Q: The target is a globin from Leptospira, with this sequence: MNSLTKNQTQSLSESFEIINLDKVKFAELVFAFLKFNHPKYENIFNNVKIEDVRSFMGSVREVVTSSSHDFLFPKAIRNFGSECLKICGRPEDILHLEKAWSFGMEEWLGPWHTLEIEESWKEVFNITYLSFTETLQWS

The starting design is a 69-residue minibinder: EAAEDEEEDPPADRGLPPEEKLARRVARLKAIFERLASRAKGPEHERRLGAQLIILEKIVYDRAGVPFN

In silico complex, binder last:
Amino acid sequence: MNSLTKNQTQSLSESFEIINLDKVKFAELVFAFLKFNHPKYENIFNNVKIEDVRSFMGSVREVVTSSSHDFLFPKAIRNFGSECLKICGRPEDILHLEKAWSFGMEEWLGPWHTLEIEESWKEVFNITYLSFTETLQWS
Amino acid sequence: EAAEDEEEDPPADRGLPPEEKLARRVARLKAIFERLASRAKGPEHERRLGAQLIILEKIVYDRAGVPFN
């Protein structure tokens, strides 16, 4: 499991602080981009419950808070991956959610968005995707 | 769900009065702004960073039920 650098963990923590100002509204923004880019997700968002949004965003918080803890981070990544699969259905489709997340971050942060923040979240999604493909490569 | 974010408070903020939690959240936003502003590519960039800080502070006040002037 790849670990994040200190700069990456700081970028995650700072950007999550901003996300967490209204995490439900942020998640709705991400899901709107996901639906817009890939209409097959439309039915998911017609019936999304607040509990599902909170569960997904809770898994994101676990990734952020565990990002500097070598023993906790793999578990947080597995949980986040499970939440991503609830939305996407297949590991290879997690990249759809990554792109939607990136658009949401750019919109939410506006002028505060940085390449470091973008790259930090991309690495989280890459680690998550690799955790599935490393398991699934031989099946 | 009325209690959605109380459990999400940073450890240092737990148990603090609501007005002190608000002040600390604003202080953290300002600290992020200062870091970004130190790397701003010019006065226009710094101005846009400052405008965004105001928007984010308004969100914090609105979520706390406190008027933002």
């Amino acid at each position: 499991m790849n670990s994040l650098t200190k700069n990456q963990t700081q970028s995650l923590s700072e950007s999550f602080e901003i996300i967490n100002l209204d995490k439900v509204k942020f998640a709705e923004l991400v899901f709107a981009f996901l639906k817009f880019n890939h209409p097959k997700y439309e039915n998911i968002f017609n019936n999304v419950k607040i509990e599902d949004v909170r569960s997904f965003m809770g898994s994101v918080r676990e990734v952020v808070t565990s990002s500097s803890h070598d023993f906790l981070f793999p578990k947080a990544i597995r949980n986040f991956g499970s939440e991503c699969l609830k939305i996407c259905g297949r590991p290879e489709d997690i990249l759809h959610l990554e792109k939607a997340w990136s658009f949401g971050m750019e919109e939410w942060l506006g002028p505060w968005h940085t390449l470091e923040i973008e790259e930090s979240w991309k690495e989280v999604f890459n680690i998550t995707y690799l955790s599935f493909t490393e398991t699934l490569q031989w099946s | 769900e009325a209690a959605e974010d109380e459990e999400e408070d940073p450890p240092a903020d737990r148990g603090l009065p609501p007005e002190e939690k608000l002040a600390r959240r604003v202080a953290r936003l300002k600290a992020i702004f200062e870091r970004l502003a130190s790397r701003a590519k010019g006065p226009e960039h710094e101005r846009r960073l400052g405008a965004q800080l105001i928007i984010l502070e308004k969100i914090v006040y609105d979520r706390a039920g406190v008027p933002f002037n």

How does it sit on the target?

A: Every structure and outcome here is a prediction, and none is a measurement. The binder's second and third helices gather I32, F33, L36, L49, Q52, L53 and L56 around target W112, a loop tryptophan, and L49 also makes a backbone hydrogen bond to it. Binder R25, L29, L56 and V60 cover target L21, on a helix. Toward the edges, binder R28, R35 and R63 pair with target E17, E14 and D22, while the acidic first helix faces target K23, R54 and R61.

Q: With that design as the baseline, what does L29Y/L49V/L53Y/L56W do?

A: This mutant comes out far behind in the prediction. The four leucines lie against target I18, L21, P111 and W112, and once they are replaced the binder cannot be placed reliably. Three larger aromatics may overcrowd the interface, but no single mutation can be blamed.

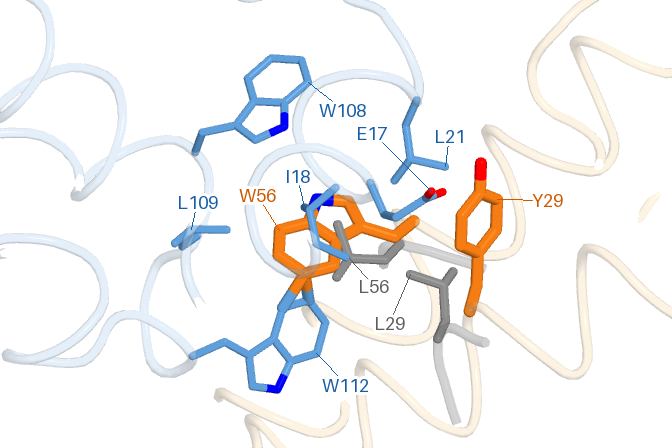
L56W and L29Y near target I18, L21, W108 and W112, with old side chains gray, new ones orange and target residues blue. In every panel, a dashed line is a polar contact in that particular model; the discussion ignores those that don't recur across predictions.

Q: What about E4L, in the first helix?

A: It is computed to be neutral, so E4 stays. The glutamate rests against target R54, whereas leucine finds no lasting partner, suggesting that this contact contributes little.

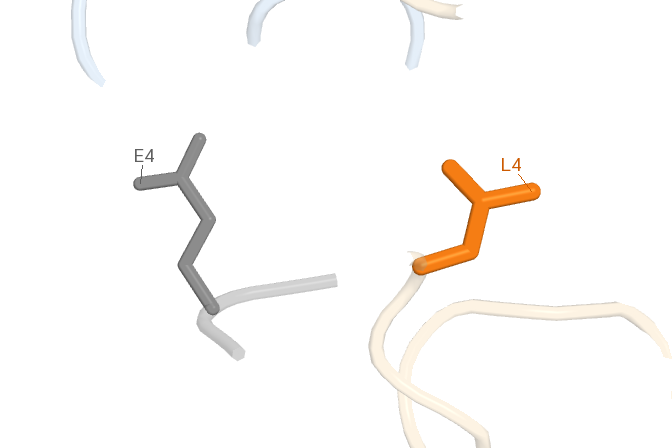
E4L, with the old binder overlaid on the new pose and no target residue close enough to draw.

Q: And D5E, which lengthens an acid by one carbon?

A: The prediction is about level with the baseline. Aspartate forms a salt bridge with target K23, and glutamate gives it up at no apparent cost. D5 is retained.

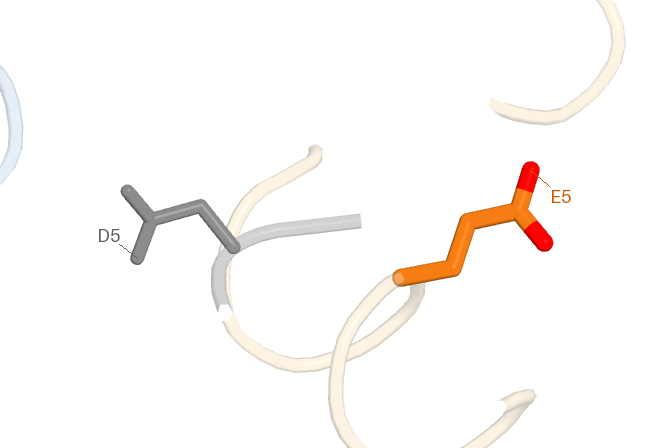
D5E, with the old binder overlaid on the new pose and no target residue nearby.

Q: How does F33N fare in the second helix?

A: It comes out behind in the prediction and is dropped. Asparagine still touches target W112, but a small polar amide is probably a poorer neighbor for the indole than a phenyl ring. Elsewhere, binder L29 loses target L21, while binder E8 gains a backbone hydrogen bond to target R61.

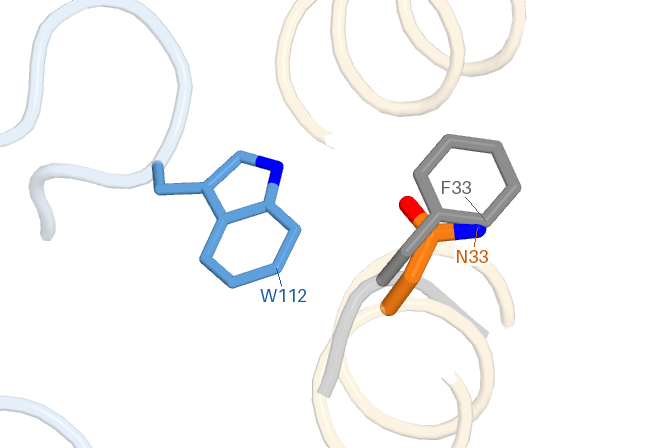
F33N beside target W112.

Q: What happens with H45W, in the third helix?

A: That mutation is computed to be highly unfavorable. The histidine has no persistent contact with the target, yet tryptophan leaves the complex without a dependable arrangement. The contacts do not explain this, though the larger ring might crowd the target loop at G110 and P111.

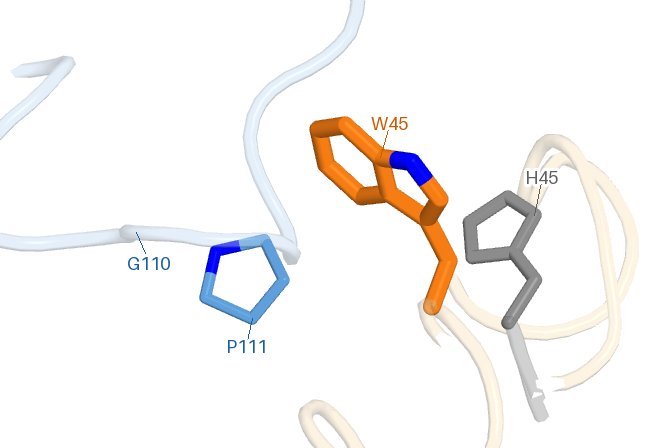
H45W near target G110 and P111.

Q: How about D5Y/I32N/L49M/R63I?

A: The mutant falls far behind in the prediction. In the baseline, D5 and R63 form salt bridges with target K23 and D22, I32 meets target E14 and W112, and L49 meets target P111 and W112. The mutant has no trustworthy placement. Charge pairing and hydrophobic packing change together, so their effects cannot be separated.

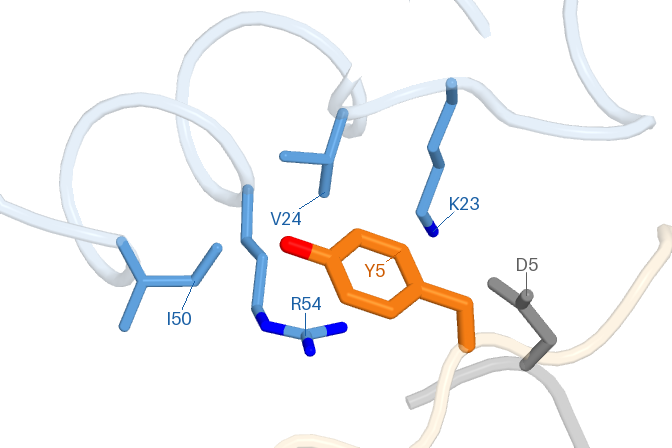
D5Y, with the mutant overlaid on the earlier design's pose, near target K23, V24, I50 and R54.

Q: What does shortening an acid with E8D do?

A: E8D comes out ahead in the prediction and enters the baseline. Aspartate keeps the salt bridges to target K23 and R61, although it no longer packs against R61. Farther off, binder Q52 gains target L109 and binder I59 gains target W108, while binder I32 loses target E14. The shorter acid may let the third helix settle more snugly while preserving the charge pairing.

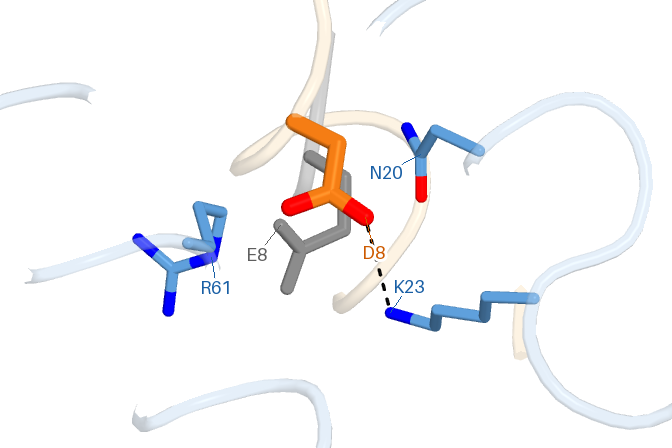
E8D with target N20, K23 and R61.

Q: With D8 in place, what is the effect of F33N?

A: It is again computed to be unfavorable, and F33 stays. Either side chain reaches target W112, but the mutant loses the contact between binder I59 and target W108. The phenyl ring may help support packing beyond its immediate neighbor in this background.

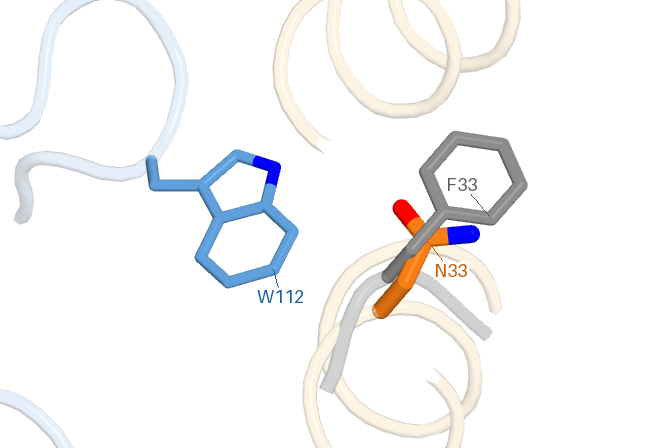
F33N and the neighboring target W112.

Q: And R25K, in the second helix?

A: This one is computed to be favorable, so K25 is carried forward. R25 touches target L21 in the starting design, but in the current background neither arginine nor lysine holds a target contact. Binder D8 gains packing against target K23, and binder R63 loses its salt bridge with target D22. These changes do not clearly account for the gain.

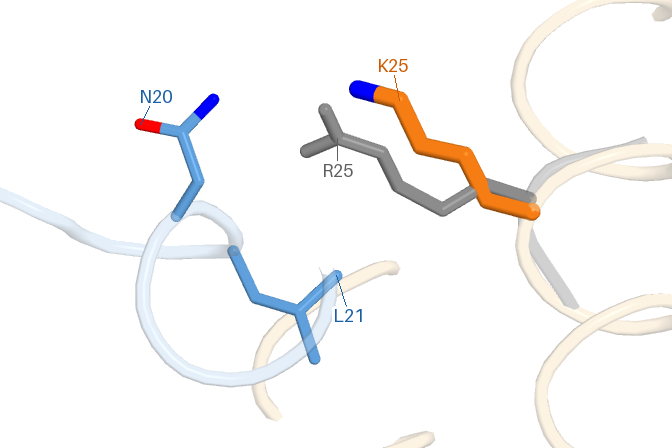
R25K near target N20 and L21.

Q: What comes of putting a polar residue into the third helix with L56N?

A: The mutant comes out about even in the prediction, leaving the baseline unchanged. Leucine spans target I18, L21 and W112, while asparagine reaches only L21. Binder I32 also loses target I18, and binder Q52 and I59 lose target W108, but the salt bridge from binder R63 to target D22 returns. The leucine appears more dispensable than its contacts suggest.

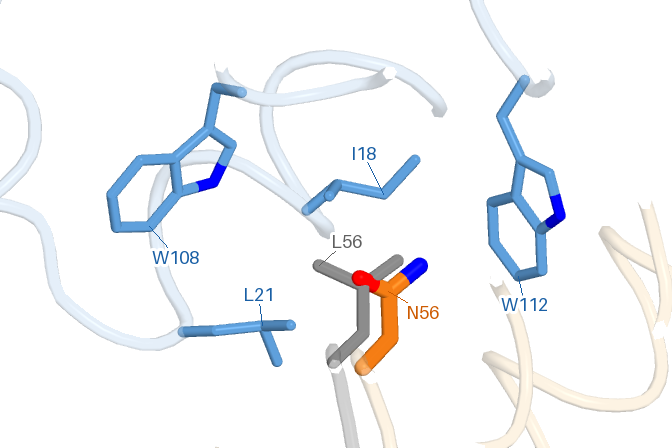
L56N among target I18, L21, W108 and W112.

Q: How does E4D compare?

A: It is computed to make no real difference and is not kept. In this baseline E4 both packs against target R54 and forms a salt bridge with it, and aspartate does neither. As with E4L, the link seems expendable.

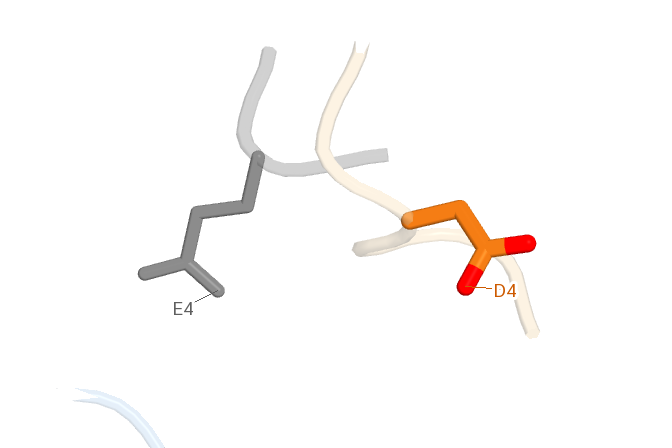
E4D, with the old binder overlaid on the new pose and no target residue within drawing range.

Q: And E1S, at the binder's amino terminus?

A: The prediction stays roughly level, so the baseline holds. Serine drops the glutamate's salt bridge to target R54. Charge pairs at an exposed chain end often add little, because water competes for both partners.

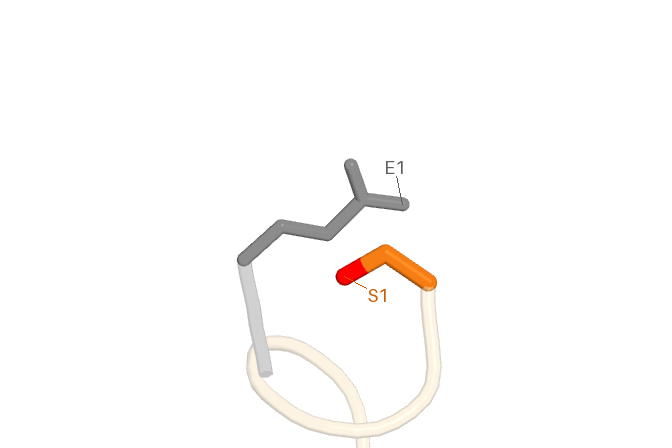
E1S, with the old binder overlaid on the new pose and no target residue close by.

Q: What about exchanging leucine for its isomer with L49I?

A: L49I comes out far behind in the prediction. Isoleucine keeps the packing and backbone hydrogen bond with target W112 but loses target P111, and binder I59 parts from target W108. Branching next to the backbone probably fits this loop poorly, which would make shape as important here as hydrophobicity.

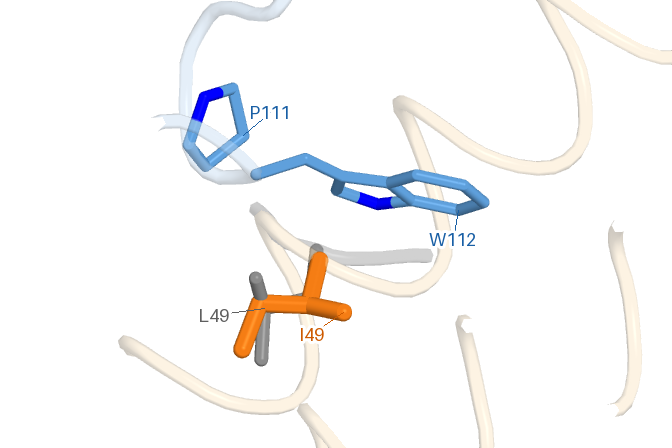
L49I against target P111 and W112.

Q: What does L53W do, one turn along the helix?

A: It is computed to be strongly unfavorable. Leucine sits directly against target W112, and with tryptophan no convincing bound arrangement emerges. There is probably too little room for a second indole beside the target's own.

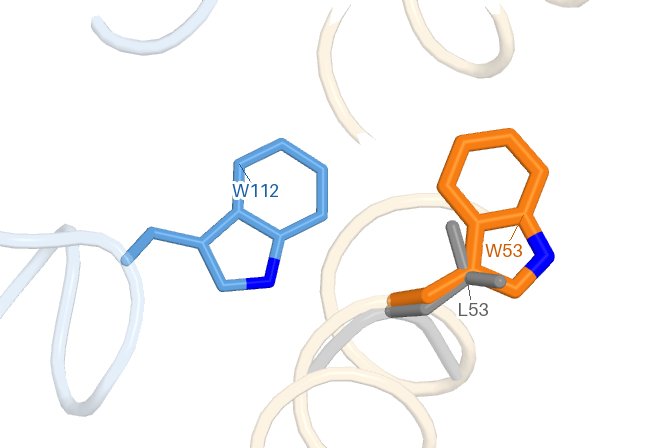
L53W next to target W112.

Q: And L49P?

A: Proline puts the mutant far behind in the prediction. Position 49 loses its packing against target P111 and W112, along with the backbone hydrogen bond. The binder shifts, bringing its L29 onto target E17 and I18 and away from W112. Proline lacks an amide hydrogen and tends to distort helices, so it plausibly disturbs both backbone and side-chain fit.

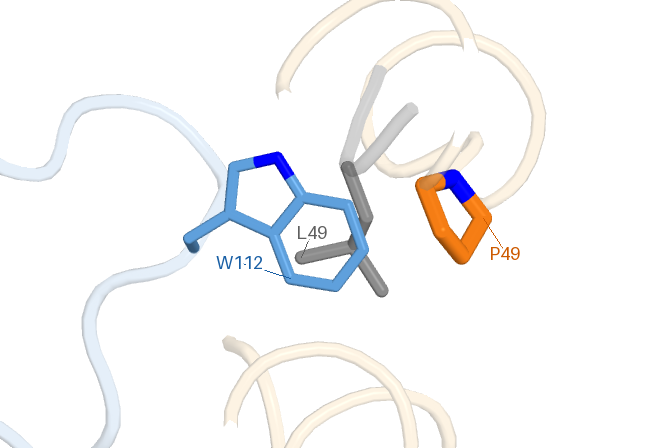
L49P near target W112, with the old binder overlaid on the new pose.

Q: How does L53V/L56V/I59L/V60N fare?

A: The combination is computed to be very unfavorable. The original residues form a hydrophobic stripe along the third helix, covering target I18, L21, W108 and W112, and the mutant's position on the target is uncertain. Two shorter side chains and a polar one may leave that surface poorly filled, though their individual roles are unresolved.

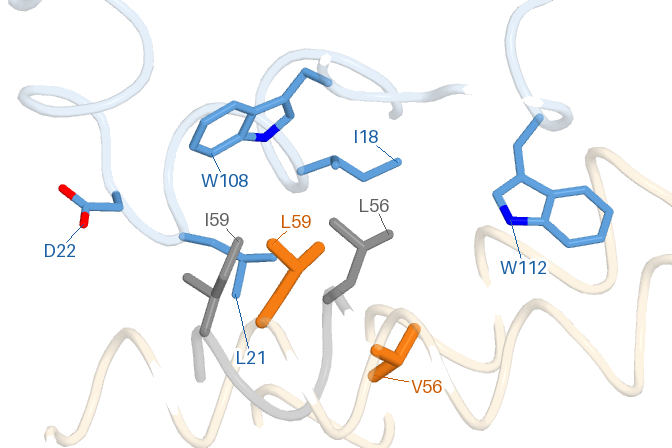
L56V and I59L near target I18, L21, D22, W108 and W112.

Q: How does E1S/E7A/L56N/I59L fare?

A: It comes out ahead in the prediction, and all four mutations join the baseline. S1 and A7 give up salt bridges to target R54 and R61, and N56 keeps only target L21. L59 retains isoleucine's contacts with target L21 and W108 and adds D22. Meanwhile, binder I32 trades target I18 for E17, and binder Q52 loses target W108 and L109. E1S and L56N are each neutral alone, so the gain may come from E7A, I59L or the combination.

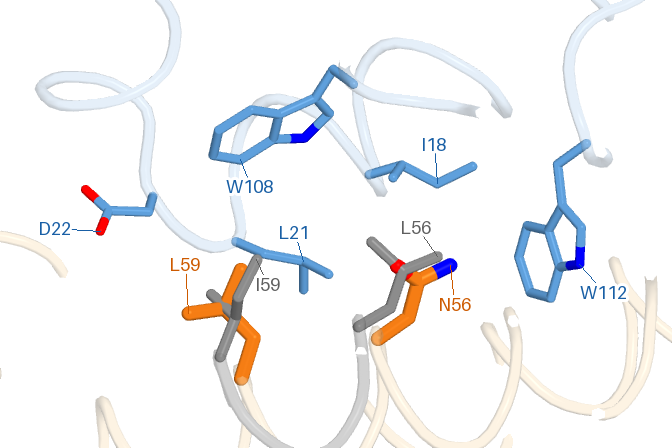
L56N and I59L near target I18, L21, D22, W108 and W112.

Q: What happens with R48M?

A: The mutant lands far behind in the prediction. Arginine lies against target P111, whereas methionine meets target W112 and the binder moves. Binder I32 and F33 pick up target I18, while binder D8 loses its salt bridge to target R61. R48 may help keep the binder aligned on the loop.

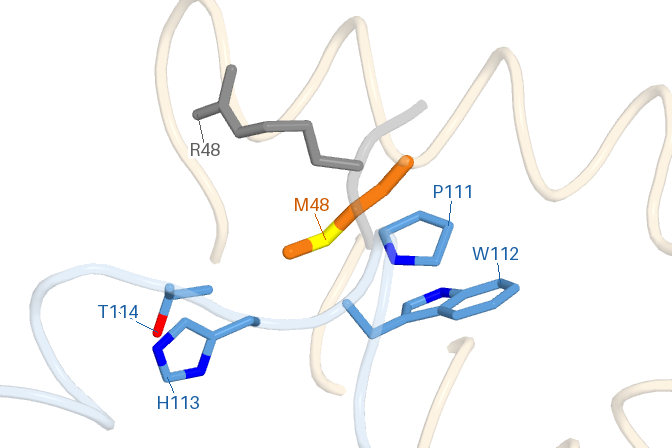
R48M near target P111, W112, H113 and T114, with the old binder overlaid on the new pose.

Q: And P18R/F33N/E34D/L59I?

A: Together they are computed to be about neutral and are not adopted. Binder positions 18 and 34 have no stable target contact before or after, and N33 still touches target W112. I59 keeps target L21 but loses D22 and W108, and binder V60 loses target L21. F33N alone is unfavorable in earlier baselines, so its cost may depend on background or be offset here; the contacts do not settle which.

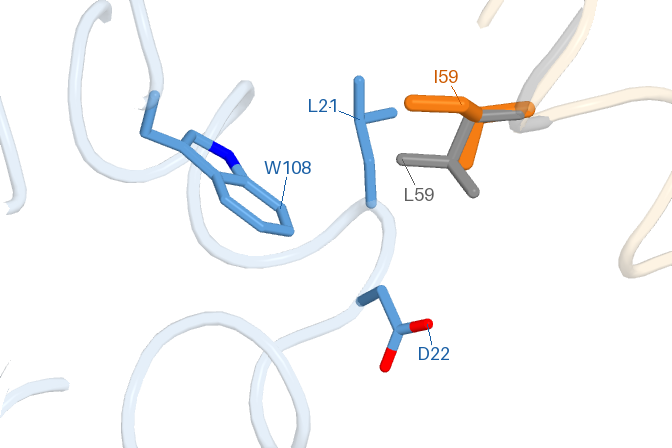
L59I with target L21, D22 and W108.

Q: Which design stands highest overall?

A: The one carrying E1S/E7A/E8D/R25K/L56N/I59L comes out far ahead of the start in the prediction, with a confidently modelled interface. Its sequence is: SAAEDEADDPPADRGLPPEEKLARKVARLKAIFERLASRAKGPEHERRLGAQLIINEKLVYDRAGVPFN

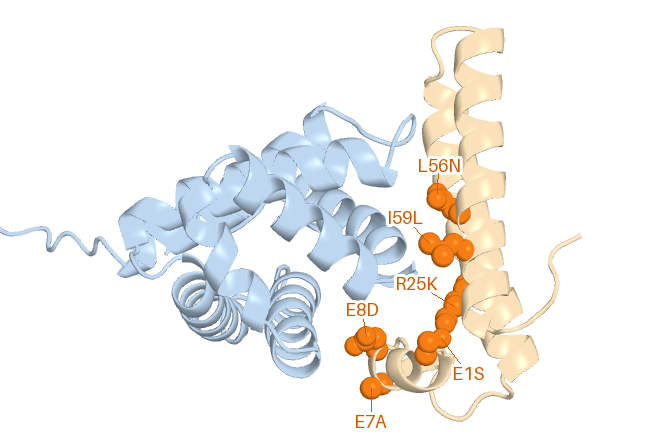
The whole final complex, with the target pale blue, the binder pale orange and side chains that differ from the start as orange spheres.

Q: What does this target want from a binder?

A: The predictions favor a closely fitted, largely hydrophobic pocket around target P111 and W112. That means arginine at binder position 48, leucines at 49 and 53, and preferably phenylalanine at 33, with L29, I32, L36 and Q52 completing the enclosure. Binder L29, L59 and V60 cover target L21, with L59 also reaching target W108, while position 56 tolerates asparagine.

At the edges, the predictions favor aspartate at binder position 8, facing target K23 and R61, and lysine at 25. Binder R28 and R35 pair with target E17 and E14, though no mutant tests them, and the acids at 1, 4 and 5 appear individually replaceable. The changes to avoid are tryptophan at 45 or 53, isoleucine or proline at 49, methionine at 48, and resizing several of the central hydrophobic residues at once.